Engineer: Which surface does this 64-residue minibinder cover on its target, the sulfur reduction protein DsrE from a Clostridiaceae bacterium?

The target is: MVDFEDFYYHNTSSPGIAVSDPIFREKEPDLEVMLAAYDEVRRSGVTVVALSSDAVGVGDEPHGRELMMHFLERVCNHQELPDEVLVYHRGVLLFEKGSKALRFFEILCDMEVVVKACGESLERYGIDLPIRKIRTVSMAEITTSLLRADRVVRP

The starting binder is: SLKAFLLRLNEEYPDGSMPEVIEELREYADDPNNSPEDQRDAEKLRKYFYRRYILEQRAAAAAQ

Here is the predicted structure of the unmutated complex.
């Protein structure tokens, strides 16, 4: 099984290891890799990340917002990306103009992580979604996603 | 089954490309005749290979 994030970073930063690494050239269609990935996806369940705030924790919002940026960065670089990211209530402030979080949501969308934003919250806080792939959904759909998930991560 | 499909895919496309594997998995995942469990697993597998493909494309562009 190939570590997706280690593959990405080694290819860009470690010439000694990358020079002899057959992974980049001989993986497709490598039956052994396909069967290993098949076994891994069968074991995995649905993981969702729930962002009900623009900050991690309660109180000390400047530090909480800093931790949120670190959390999002680590999610984007994690070997196991979530299936969905659900954003509602004050979480939608992560989409406001100039937010440092926007680059992380672009990465998640590029990697086909499903990002859902609560339409009522967007309207309440006057947020225009800046990323086309982010889906505007009802709180009912967000609730369904939470109830059907095998794992919910709420920072 | 999805496993049987992967074995046949390897036999039919021994020199197949990553885009072809990704497309075949997409078709499998979208086919309602396949079990819901296999469709779910095929979609996860499609994303796994799609993400690797995107990283390879970015690495190739950075080597310019």
């Amino acid at each position: 099984m190939v570590d997706f994030e280690d593959f990405y970073y080694h290819n860009t930063s470690s010439p000694g290891i990358a020079v002899s690494d057959p992974i980049f050239r001989e993986k497709e269609p490598d039956l052994e890799v396909m069967l290993a990935a098949y076994d891994e996806v069968r074991r995995s369940g649905v993981t969702v990340v729930a962002l009900s705030s623009d900050a991690v924790g309660v109180g000390d919002e400047p530090h909480g917002r800093e931790l949120m940026m670190h959390f999002l960065e680590r999610v984007c670089n994690h070997q196991e990306l979530p299936d969905e990211v659900l954003v509602y209530h004050r979480g939608v402030l992560l989409f406001e103009k100039g937010s440092k979080a926007l680059r992380f949501f672009e990465i998640l969308c590029d990697m086909e992580v499903v990002v859902k934003a609560c339409g009522e919250s967007l309207e309440r806080y006057g947020i225009d979604l800046p990323i086309r792939k982010i889906r505007t959904v009802s709180m009912a759909e967000i609730t369904t996603s939470l109830l059907r998930a095998d794992r919910v991560v709420r920072p | 089954s999805l496993k049987a499909f992967l074995l046949r895919l390897n036999e039919e496309y021994p020199d197949g490309s990553m885009p072809e594997v990704i497309e075949e998995l997409r078709e499998y995942a979208d086919d309602p005749n396949n079990s819901p469990e296999d469709q779910r697993d095929a979609e996860k597998l499609r994303k796994y290979f799609y993400r690797r493909y995107i990283l390879e494309q970015r690495a190739a562009a950075a080597a310019q």

Analyst: The binder's first and third helices lie against a target helix bearing L31, M34, L35, A37, Y38 and V41. Its third helix also reaches the target's L81, D110, M111 and E112, a mix of hydrophobic and acidic groups. All structures and binding changes here are a model's predictions, not experimental observations.

Engineer: Is Y50→N + R51→F beneficial for engaging the target?

Analyst: No, it is predicted to be severely detrimental. The binder's Y50 lies against target E112, while its R51 packs on target L81 and M111 and hydrogen-bonds to the M111 backbone. Phenylalanine cannot make that side-chain bond, but the variant has no reliable pose, so the cause is uncertain.

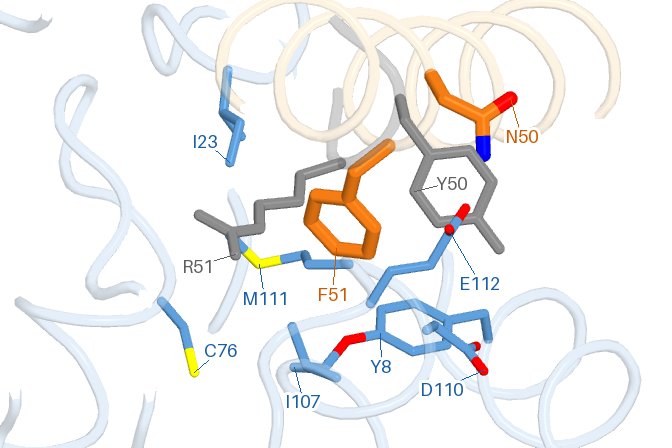
Y50→N + R51→F near target D110, M111 and E112, with old side chains gray, new ones orange and target residues blue. Only one of the repeated predictions is pictured each time, with dashes for its possible hydrogen bonds; some don't hold up in repeat predictions, and the text doesn't count them.

Engineer: Is K44→R, in the third helix, an upgrade over the starting sequence?

Analyst: Yes, it's a predicted upgrade. Lysine already packs on target V41 and hydrogen-bonds to S44 and G45. Arginine retains those partners, adding a bond to the target's V41 backbone and a salt bridge with D83. Its broad guanidinium group probably serves more acceptors at once. This becomes the parent sequence, the best so far, on which the next step builds.

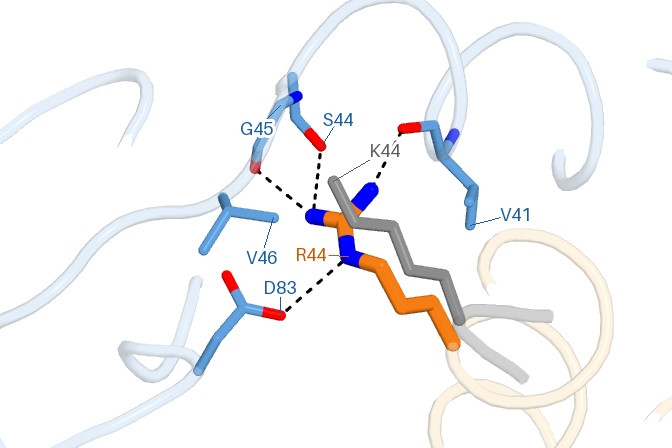
K44→R beside target V41, S44, G45 and D83.

Engineer: Does E23→Q + Y53→S improve binding over the parent sequence?

Analyst: No, predicted binding is on a par. Binder position 23 has no lasting contact either way, and position 53 trades a graze of target F24 for a hydrogen bond to E26. The binder shifts and loses packing on target I17 and F24, perhaps cancelling that gain. Neither mutation is kept.

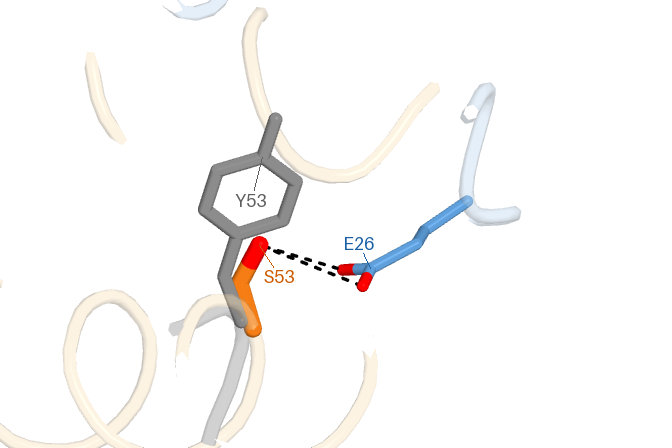
Y53→S beside target E26.

Engineer: Does K3→Y + V21→W + D41→Q benefit binding?

Analyst: No, the model finds it detrimental. The binder's Y3 covers target L35 and Y38 as lysine does, and its W21 touches M34 as well as P29. However, neutral Q41 gives up aspartate's salt bridge with target R42, and packing elsewhere loosens. Either loss could contribute.

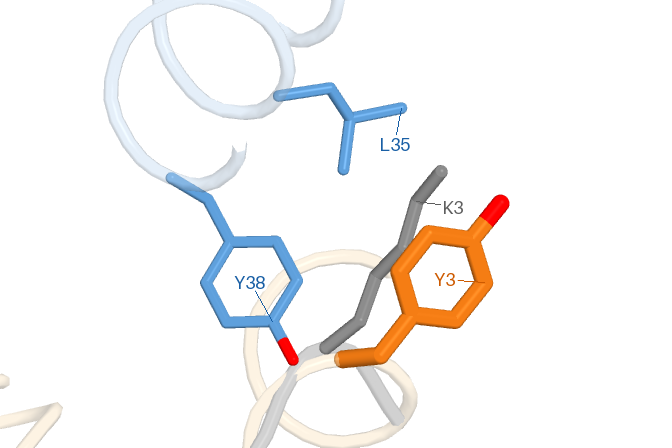
K3→Y against target L35 and Y38.

Engineer: Would S17→A + R51→Q be an upgrade?

Analyst: No, it's a computed downgrade. Binder loop position 17 only brushes the target with either residue. Glutamine at 51 preserves the contacts with target L81 and M111, but positions 51 and 52 both lose target I17. That may matter, though this step cannot separate the mutations.

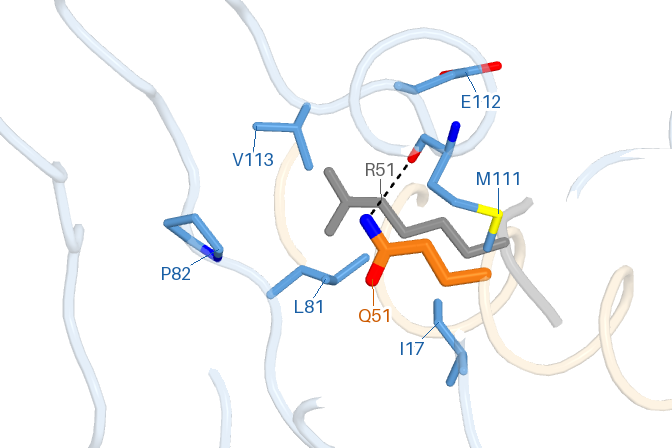
R51→Q among target I17, L81 and M111.

Engineer: Is binding improved with M18→V + E23→V + Y53→V?

Analyst: No, predicted binding declines. The binder's M18, in the second helix, packs on target P29 and makes a backbone-to-backbone hydrogen bond with K27. Valine keeps only the packing, possibly because its branched shape repositions the backbone. The binder's V23 finds target Y8 and its V53 skims I23, while other contacts disappear as the pose moves.

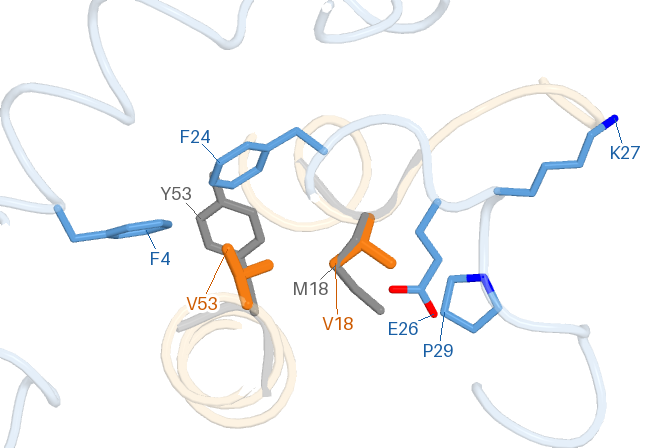
M18→V + Y53→V near target F24, K27 and P29.

Engineer: Can L7→H + L55→R + Q57→E be regarded as beneficial?

Analyst: Yes, it is predicted to be beneficial. In the third helix, arginine at 55 gives up leucine's packing on target S14 and I17, retains M111, and hydrogen-bonds to the backbone of C76, H78 and Q79. Backbone carbonyls suit arginine, making this a plausible but unisolated cause. The binder's H7 still rests on target L31, and its E57 only grazes F7. Binder N10 and R51 also gain bonds to the target's backbone. All three mutations enter the parent sequence.

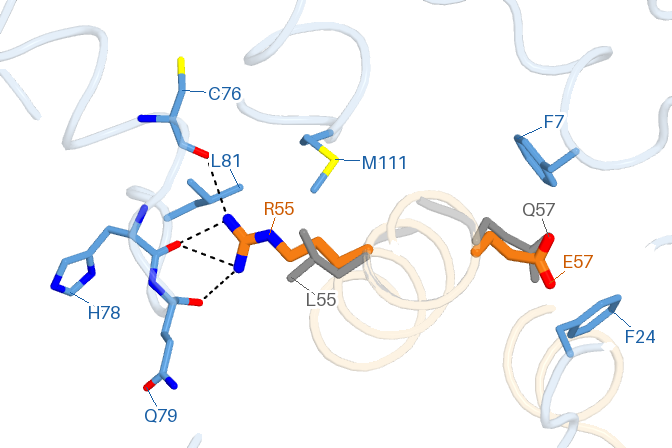
L55→R + Q57→E with target F7, C76, H78, Q79 and M111.

Engineer: Is E56→L + R58→T an upgrade over this parent sequence?

Analyst: No, the model calls it a sideways move. Late in the third helix, position 56 loses a faint contact with target R25, and position 58 loses its salt bridge with D110. Either that bridge is worth little, or new packing on target V33 and M34 compensates. The parent sequence stands.

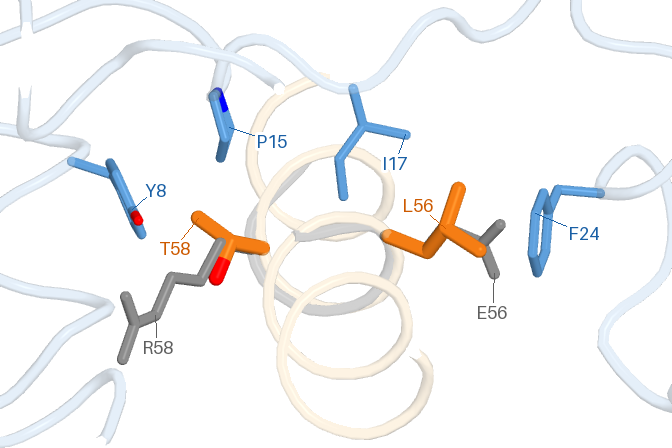
E56→L + R58→T near target Y8, P15, I17 and F24.

Engineer: Does A61→H improve binding?

Analyst: No, computed binding is about level. Neither residue holds a contact from this spot near the binder's C-terminus, so histidine apparently has nothing to engage. Alanine stays.

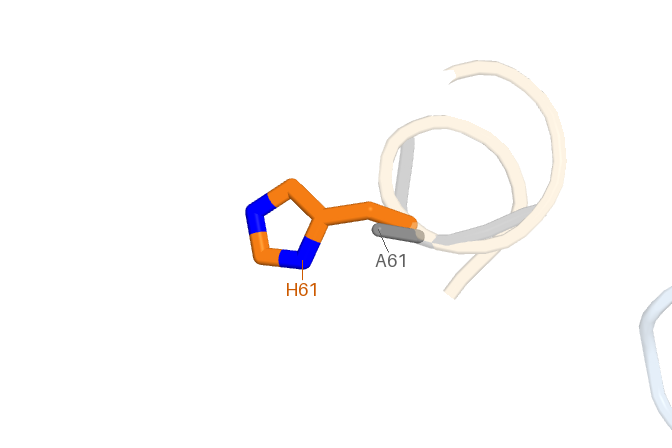
A61→H, with no target residue close enough to draw.

Engineer: Is F49→M + R52→F beneficial?

Analyst: No, it is expected to be detrimental. The binder's F49 fits against target P29, M34 and A37, whereas methionine reaches only P29. Position 52 goes from brushing target Q79 to packing on F4 and Y8 in an altered pose. Those additions seemingly do not replace a ring on the target's hydrophobic helix face.

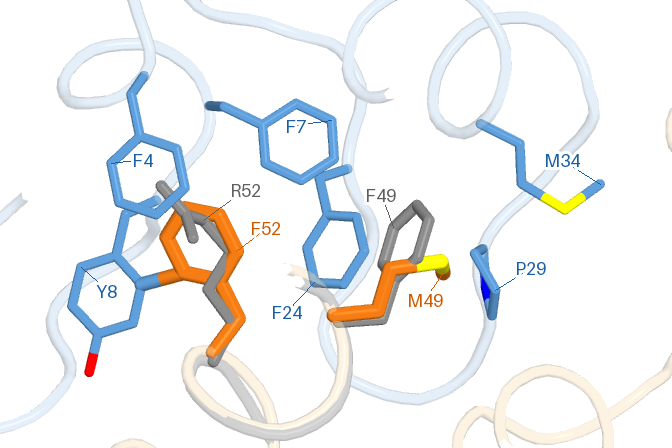
F49→M + R52→F with target F4, Y8, P29 and M34.

Engineer: Is K3→R, in the first helix, an upgrade?

Analyst: No, it's predicted to be a sideways move. Arginine keeps lysine's packing on target L35 and Y38 and adds a salt bridge with D39. Exposed charge pairs often gain little because water competes for them, which may apply here. Lysine remains.

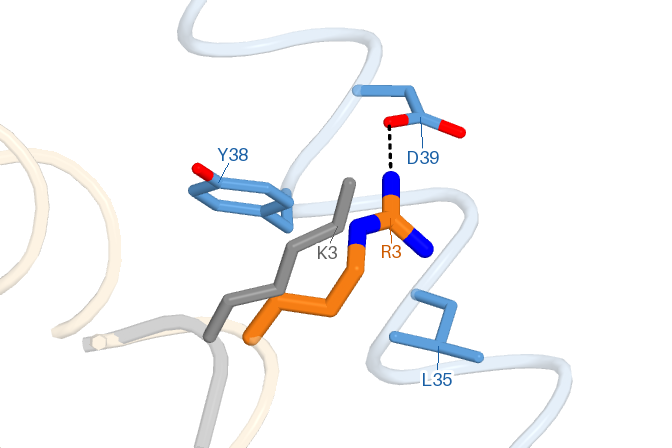
K3→R beside target L35, Y38 and D39.

Engineer: Does the P14→N version bind better?

Analyst: No, modelled binding is on a par. This binder loop position hardly meets target E28 with either residue. The pose moves, separating binder D15 from the like-charged E28 but also binder L45 from target Y38. The mutation is not retained.

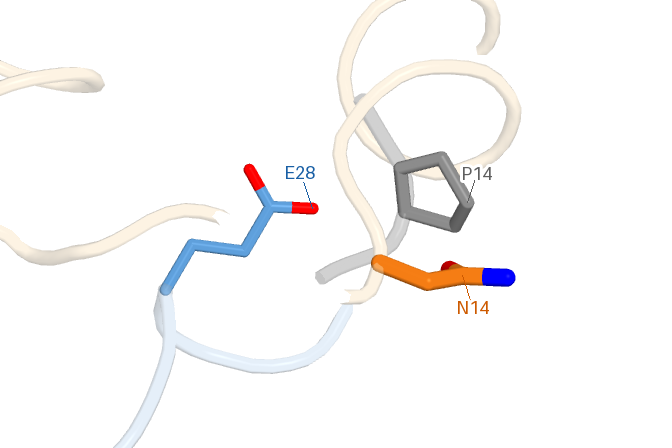
P14→N near target E28.

Engineer: Does V21→W + E43→H benefit engagement?

Analyst: No, it is strongly detrimental in the prediction. Histidine removes the charge clash between binder E43 and target E112, but makes no contact itself. Tryptophan at 21 leaves target P29 for M34, and binder N10 and R51 lose their bonds to the target's L31 and E112 backbone. Its bulk may displace the binder. Both variants containing W21 fare worse, though neither isolates it.

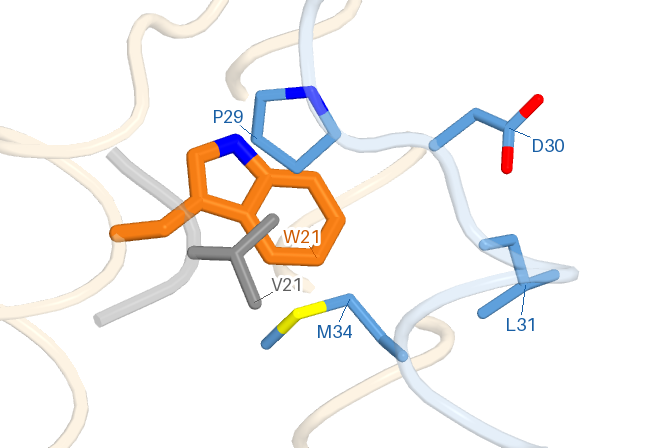
V21→W near target P29, L31 and M34.

Engineer: Is L6→Y + R40→E + R51→M an upgrade?

Analyst: No, it's a large predicted downgrade. In the parent sequence, L6 packs on target M34 and Y38, R40 skims target V46, and R51 hydrogen-bonds to the target's M111 and E112 backbone. Methionine lacks a side-chain donor, and tyrosine could crowd the first helix's contact. With no dependable pose, both remain guesses.

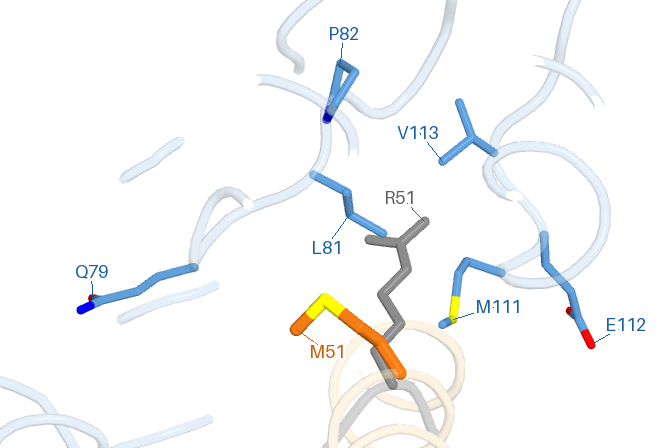
R51→M among target L81, M111 and E112.

Engineer: Does E43→Y + R44→I + Y50→F improve binding?

Analyst: No, predicted binding declines sharply, and the model settles on no convincing pose. Isoleucine cannot reproduce the binder's R44 hydrogen bonds or its salt bridge with target D83, a likely cost. But binder positions 43 and 50, both beside target E112, change too, so the blame cannot be assigned.

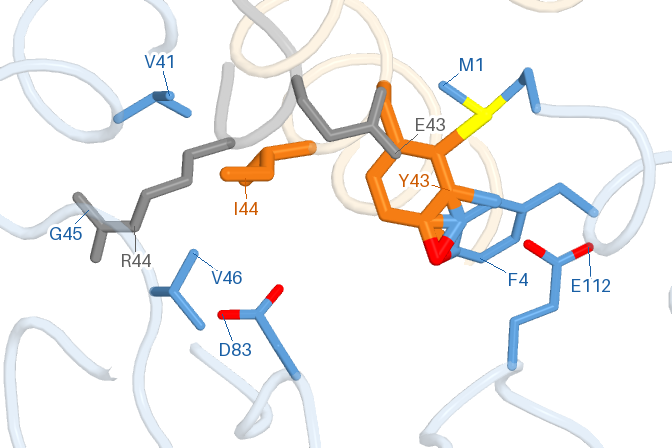
E43→Y + R44→I near target V41, G45, D83 and E112.

Engineer: Is R51→Q beneficial on its own?

Analyst: No, it is predicted to be inconsequential. Glutamine loses the bond to the target's E112 backbone, but keeps the one to M111 and the packing on L81 and M111. This suggests that packing and a donor matter more here than charge. The earlier decline with this mutation may reflect S17→A or the older parent sequence, where R51 also touches target I17. Arginine stays.

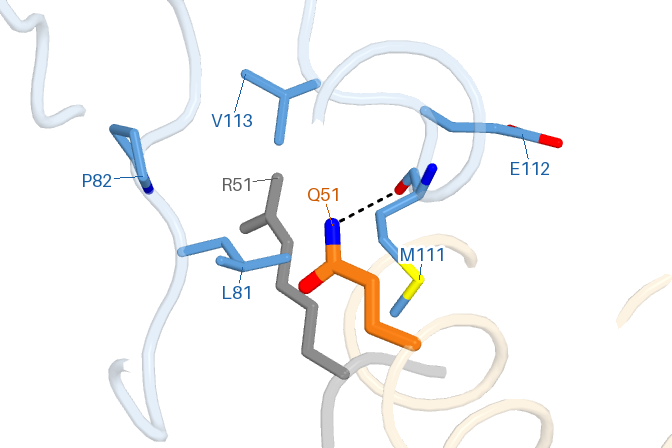
R51→Q beside target L81, M111 and E112.

Engineer: Is F49→Y + Y50→F an upgrade?

Analyst: No, it's a major computed downgrade, although only a hydroxyl is added and another removed. The binder's Y49 keeps target A37 but loses P29 and M34, perhaps because a polar tip fits poorly there. Its F50 still packs on target M111 and E112, but the missing hydroxyl could also matter. As the pose moves, binder R55 loses target M111 and binder R58 loses D110.

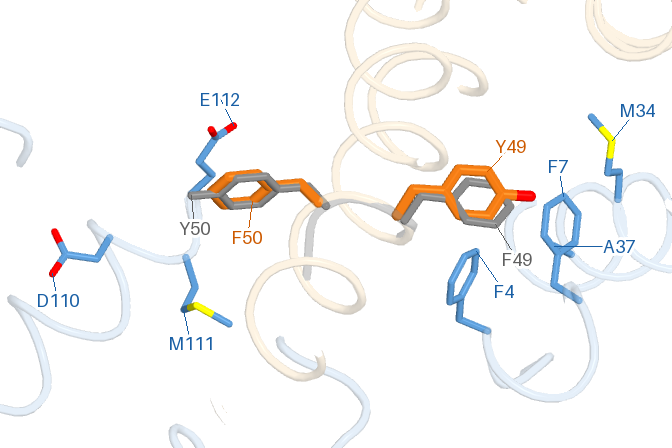
F49→Y + Y50→F with target M34, A37, M111 and E112.

Engineer: Does M18→Y + R52→A improve binding over the parent sequence?

Analyst: Yes, predicted binding improves. Methionine at 18 contacts only target P29 in this parent sequence. Tyrosine spreads across F24, K27, E28 and P29, and the backbone hydrogen bond with K27 returns. Position 52 exchanges a graze of target Q79 for alanine packing on D21. The broad ring probably suits this loop, and alanine may make room, but their shares are unresolved. Both mutations are kept.

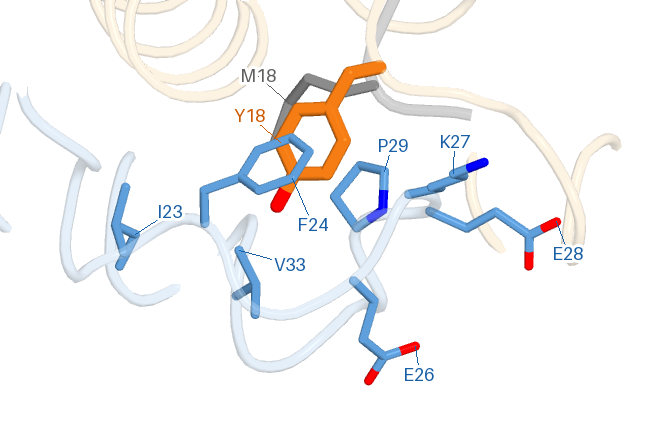
M18→Y against target F24, K27, E28 and P29.

Engineer: Which design is best overall?

Analyst: That last one, carrying L7→H + M18→Y + K44→R + R52→A + L55→R + Q57→E. It is predicted to bind far better than the start, with a confidently modelled interface.

Its sequence is: SLKAFLHRLNEEYPDGSYPEVIEELREYADDPNNSPEDQRDAERLRKYFYRAYIREERAAAAAQ

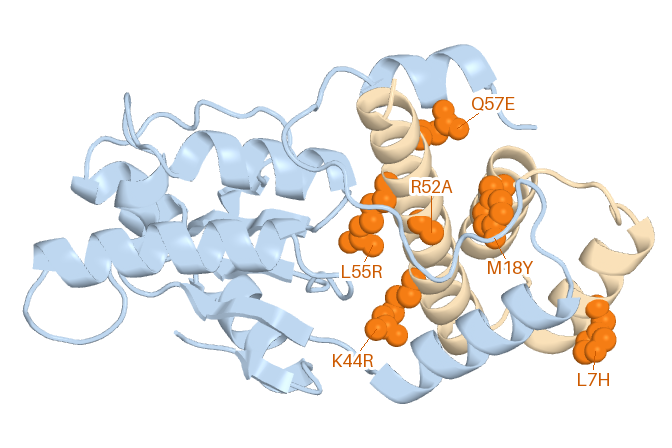
The final complex, with the target pale blue, the binder pale orange and side chains that differ from the start as orange spheres.

Engineer: What does this target want from a binder?

Analyst: The predictions favor hydrophobic cover on the target's helix from L31 to V41, supplied by binder L2, L6, L45, Y48 and F49, with hydrogen-bond donors around it. Arginine at binder position 44, reaching target V41, G45 and D83, is the only gain traced to one mutation. Position 51 seems to need a long donor against target L81 and M111, either arginine or glutamine.

With less certainty, the predictions favor arginine at binder position 55 for the target backbone at H78 and Q79, and tyrosine at 18 with alanine at 52 for the target loop from D21 to P29. They also favor retaining binder F49 and Y50, whose hydroxyl can bond to the target's D110 backbone in the final design.

The changes to avoid, all seen only in combinations, are replacing those two aromatics, placing tryptophan at binder position 21, and putting nonpolar residues at 44 or 51. An extra peripheral salt bridge, or a substitution at binder position 14 or 61, brings no clear predicted gain.